Mutating an antibody Fv against a pentapeptide repeat protein

The starting design is an antibody Fv that sits mostly on loops of its target, a pentapeptide repeat-containing protein from Roseobacteraceae. All structures and binding changes here are computed by a model, not measured.

Target: MKFDVKAASILSFALFAFTPMALAQMGAPTNRCDAKPRAGIDWHGCDLSHQDLSGVDLQGANLQGAKLSAAKLRGANLSKSDLREAELLGADLQNVDFSGADLRGAFLTKAQLGNNNFEGTLLEGAYFNNFQVCAVGSVGACK

Starting design: VH: EVTLKESGPALVKPTQTLTLTCTFSGFSLTTWSVGVGWIRQPPGKALEWLANIWHNDDKYYNPSLKNRLTISKDTSKNQVVLTMTNMDPVDTATYYCARSGRFPIDVWGQGTMVTVSS VL: DIQMTQSPSSLSASVGDRVTITCLASEDITDFLAWYQQKPGKAPKLLIYAADHLQSGVPSRFSGSGSGTDYTLTISSLQPEDFATYYCQQSRSRVWTFGGGTKVEIK

Numbering is sequential along each chain and follows no antibody scheme. Heavy-chain R102 and F103 and light-chain F32 gather around target F107, which forms a hydrophobic surface with target L89 and Y127. Charges flank this surface: light-chain D31 and D52 pair with target K110, while heavy-chain R102 and light-chain R92 pair with target E87. Each variant is compared with its parent, the best design so far.

As a result of heavy-chain W32K/G101I and light-chain F32Y, much predicted affinity is lost. In the parent, heavy-chain W32 rests on target R84, E85, R104 and E124, heavy-chain G101 grazes target Y127, and light-chain F32 covers target E87, L89 and F107. The variant cannot be placed reliably, so its contacts offer no explanation.

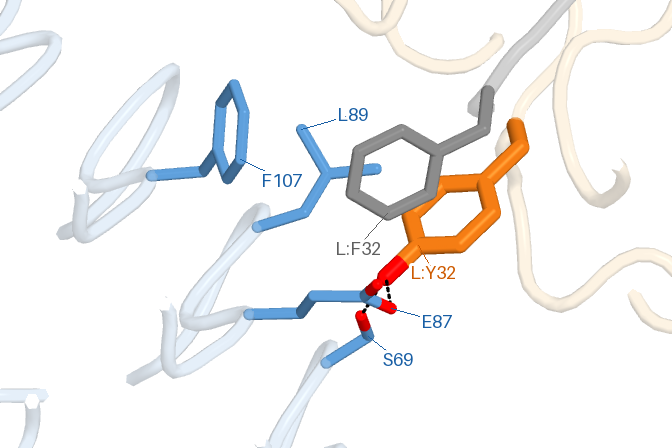
Light-chain F32Y beside target E87, L89 and F107, with the old side chain gray, the new one orange and target residues blue. Here and below, any dashes link polar atoms that lie close in one sampled model; the text counts only contacts that most of the models share.

The set light-chain D28E/H53Y is predicted to underperform the parent. The longer acid keeps the hydrogen bond to target H50, while the tyrosine lies against target K110 instead of F131. These modest changes do not clearly explain the decline.

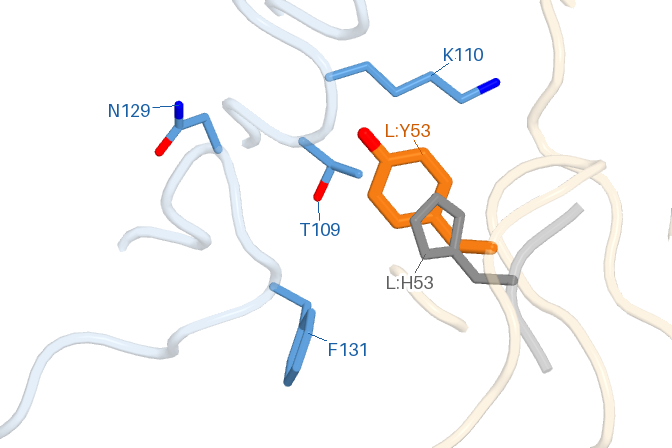
Light-chain H53Y near target K110 and F131.

Binding-wise, the variant with heavy-chain T31L and light-chain D52G is severely impaired in the model. The threonine only brushes target E124, whereas the aspartate makes a salt bridge to target K110. Removing that charge is a plausible cause, but no dependable pose emerges to check it.

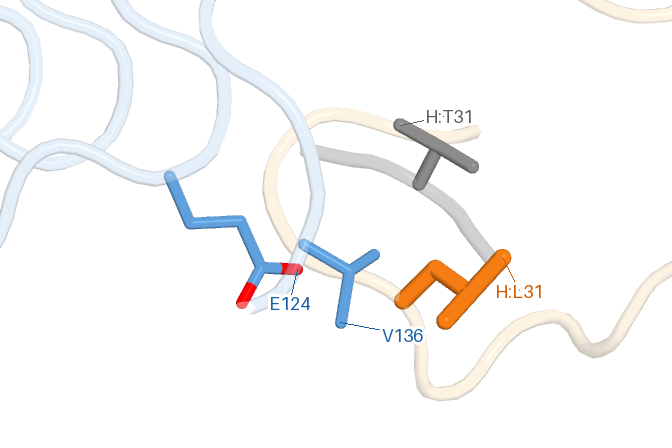
Heavy-chain T31L near target E124 and V136.

With light-chain Q55F, predicted binding drops sharply. The glutamine has no steady target contact, and the variant's placement is uncertain, so contacts do not account for the loss.

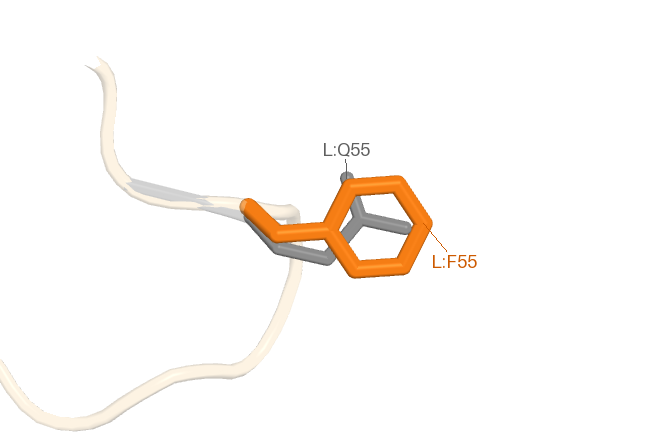
Light-chain Q55F laid onto the parent's pose, with no target residue close enough to draw.

For heavy-chain W32Y/G101R with light-chain H53L, modelled binding improves. The smaller tyrosine keeps target E85 and R104 and trades R84 and E124 for G105. The arginine reaches across target Y127 and V133, surface that glycine has no side chain to cover, although heavy-chain F103 leaves Y127. The leucine meets target K110 in place of F131. No single mutation can be credited, and all three pass into the new parent.

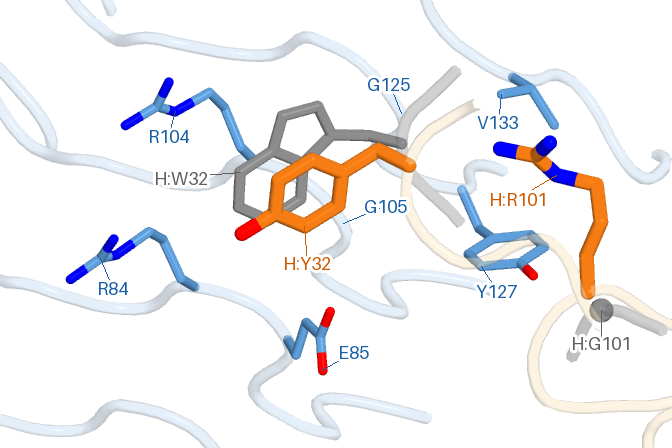
Heavy-chain W32Y/G101R among target E85, R104, G105, Y127 and V133.

Within the binder, heavy-chain R101G/P104E with light-chain D31Y greatly decreases predicted affinity. These mutations remove the arginine lying on target Y127 and V133, the proline against target F131 and the acid paired with target K110. Any could matter, and the model finds no convincing arrangement.

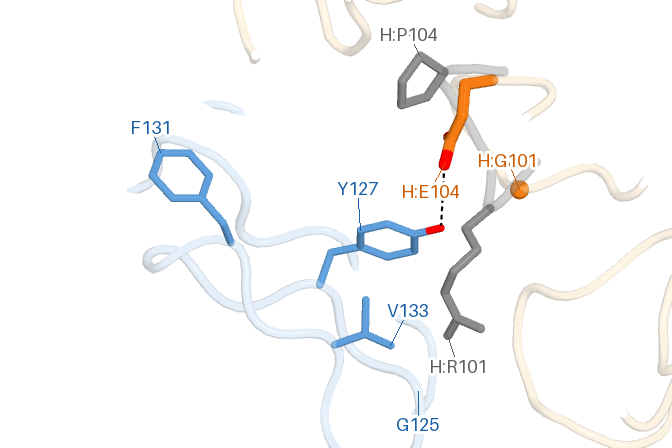
Heavy-chain R101G/P104E near target Y127, F131 and V133.

As a result of light-chain F32W, predicted affinity is gained. In this parent the phenylalanine touches target E87 and L89. Tryptophan keeps both, reaches target F107 and hydrogen-bonds to target S69. Its larger ring and NH donor probably suit this hydrophobic patch with a polar edge. The mutation is carried forward.

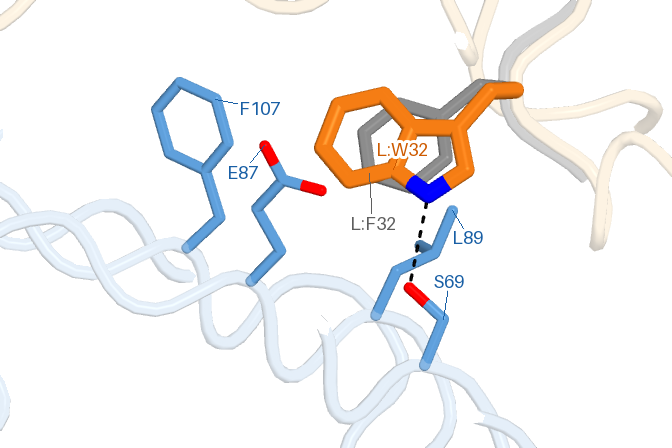
Light-chain F32W with target S69, E87, L89 and F107.

Heavy-chain R102V with light-chain D28L/Y49W falls short of the parent in the model. Valine gives up the salt bridge to target E87 and scarcely reaches F107. Leucine cannot hydrogen-bond to target H50, though light-chain T30 takes over that role. Tryptophan rests on target T109, abandoning the tyrosine's contacts with target F131 and the N130 backbone. The lost polar interactions may contribute.

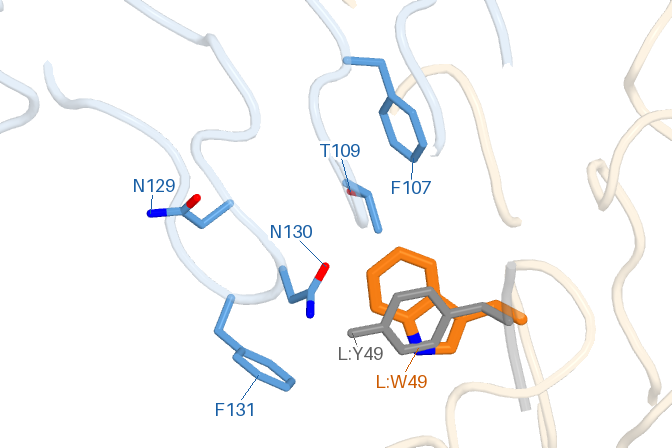
Light-chain Y49W near target T109, N130 and F131.

In predicted binding, the variant with heavy-chain D106E and light-chain W32L is impaired. The lengthened acid leaves target F131 and only grazes Y127. Leucine retains target L89 but loses S69, E87 and F107, which supports the idea that this site benefits from tryptophan's reach.

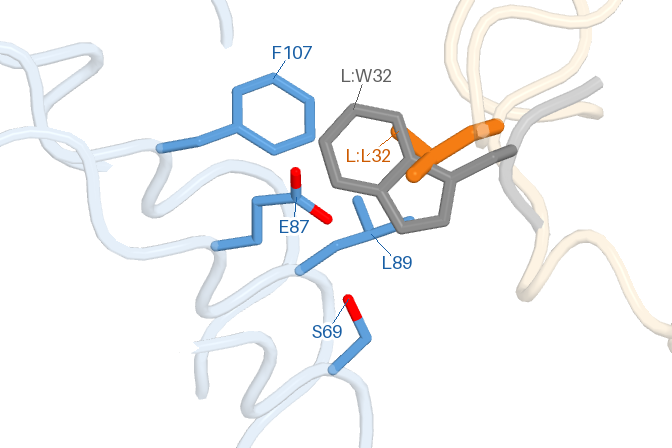
Light-chain W32L with target S69, E87, L89 and F107.

With heavy-chain F103Y and light-chain T30L/D31G, computed binding falls steeply. In the parent, the phenylalanine lies on target L89 and F107, the threonine touches target H50 and S69, and the aspartate pairs with target K110. Three sites change at once, and there is no trustworthy pose to inspect.

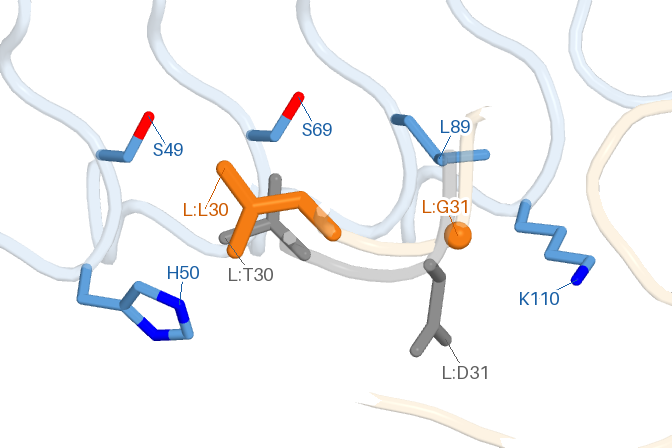
Light-chain T30L/D31G near target H50, S69 and K110.

For heavy-chain F103L with light-chain D31Y, predicted binding suffers. Leucine contacts target T109 and F131 instead of L89 and F107. Tyrosine leans on target L89 and K110 but cannot form the salt bridge, and the backbone of light-chain A50 also lets go of K110. The new packing apparently does not repay these losses.

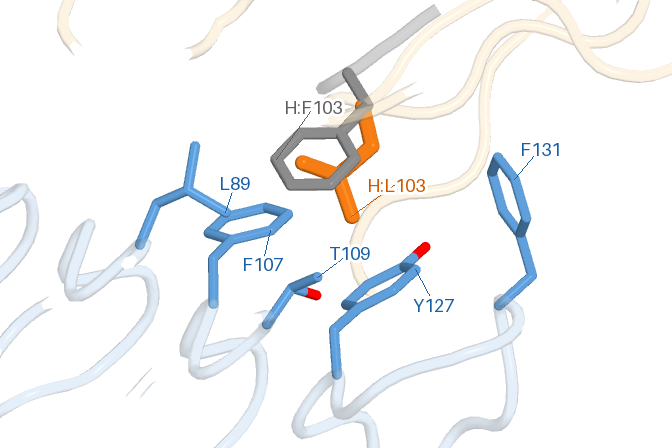
Heavy-chain F103L among target L89, F107, T109 and F131.

Heavy-chain P104L with light-chain D31I greatly decreases the binder's expected affinity. Leucine loses the proline's contact with target F131, and isoleucine exchanges the salt bridge to target K110 for contact with L89. Heavy-chain R102 also loses its bridge to target E87, suggesting that the disturbance spreads beyond the mutated sites.

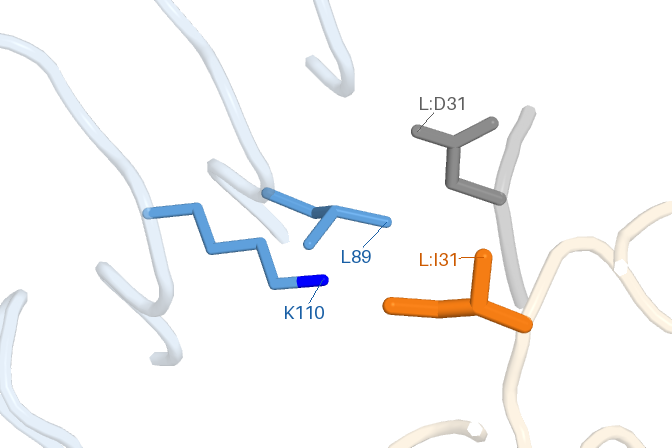
Light-chain D31I beside target L89 and K110.

As a result of heavy-chain S33G and light-chain T30A, a large amount of predicted affinity is lost. The parent's serine hydrogen-bonds to the backbone of target G105 and touches F107 and Y127, while its threonine meets target H50 and S69. These small side chains may help seat the loops, though the variant yields no reliable structure.

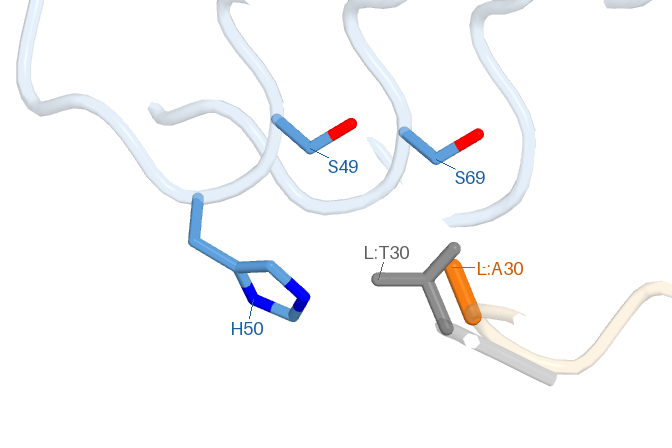
Light-chain T30A near target S49, H50 and S69.

The set light-chain T30P/A51D is predicted to underperform the parent by a wide margin. Proline replaces the threonine against target H50 and S69, and aspartate adds charge at a position with no steady target contact. Either might distort its loop, but the pose is too uncertain to tell.

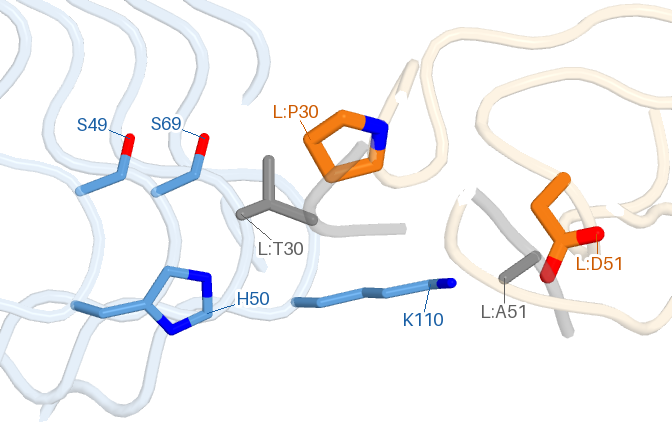
Light-chain T30P/A51D with target H50, S69 and K110.

Binding-wise, the heavy-chain Y32W variant is about unchanged in the model. Tyrosine here touches target R104, G105 and E124. Tryptophan adds target R84, E85 and G125, while heavy-chain F103 slips off target L89. Broader contact brings no clear benefit, and the parent keeps tyrosine.

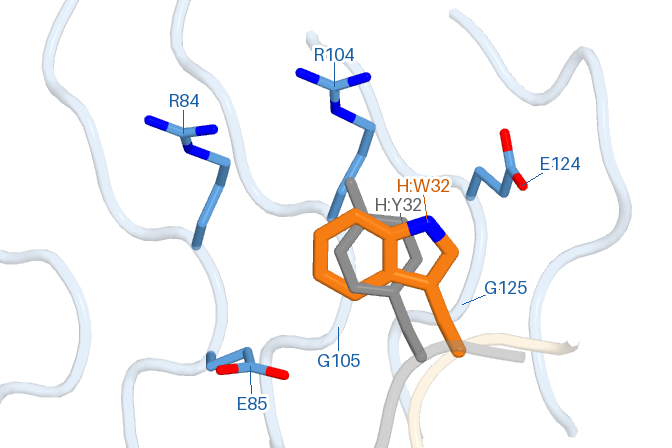
Heavy-chain Y32W among target R84, E85, R104 and E124.

With heavy-chain R102K and light-chain Y49I, predicted binding rises. Lysine preserves the salt bridge to target E87 and the contact with F107, and still sits near the like charge of target K67. Isoleucine drops the hydrogen bond to target N130 and most contact with F131. Elsewhere, heavy-chain S33 gains a hydrogen bond to target E85, heavy-chain F103 shifts from target L89 to Y127, and light-chain A50 meets L89. The gain may come from this resettling, and both mutations are kept.

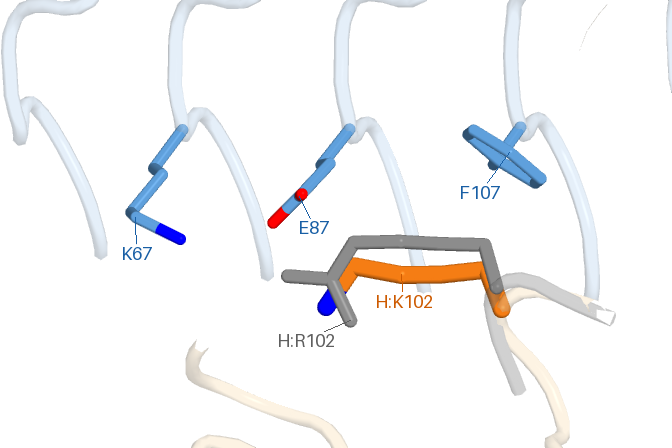
Heavy-chain R102K with target K67, E87 and F107.

The best design overall carries heavy-chain W32Y/G101R/R102K and light-chain F32W/Y49I/H53L. It is predicted to bind far better than the starting design, with a confidently modelled interface.

Final design: VH: EVTLKESGPALVKPTQTLTLTCTFSGFSLTTYSVGVGWIRQPPGKALEWLANIWHNDDKYYNPSLKNRLTISKDTSKNQVVLTMTNMDPVDTATYYCARSRKFPIDVWGQGTMVTVSS VL: DIQMTQSPSSLSASVGDRVTITCLASEDITDWLAWYQQKPGKAPKLLIIAADLLQSGVPSRFSGSGSGTDYTLTISSLQPEDFATYYCQQSRSRVWTFGGGTKVEIK

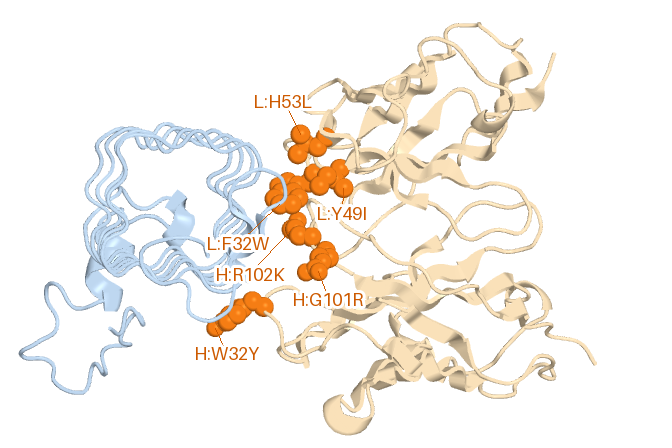
The whole final complex, with the target pale blue, the binder pale orange and side chains that differ from the start as orange spheres.

Against this target, the predictions favor aromatic packing bordered by matched charges. The clearest preference is tryptophan at light-chain 32, covering target L89 and F107 while hydrogen-bonding to S69. Heavy-chain F103 and R101 extend the cover over target Y127, and heavy-chain 32 accepts either tyrosine or tryptophan. The favored designs keep acids at light-chain 31 and 52 for target K110, a positive side chain at heavy-chain 102 for target E87, and small hydroxyl-bearing residues at heavy-chain 33 and light-chain 30. At the edge, light-chain D28 and R92 meet target H50 and D47, respectively.

The predictions disfavor removing the charges facing target K110 and E87, shrinking light-chain 32 to leucine, or replacing light-chain T30 or heavy-chain S33, F103 or P104, although this evidence all comes from combined mutations. Light-chain Q55F is strongly disfavored on its own, so even a position without steady target contact is not necessarily free to change.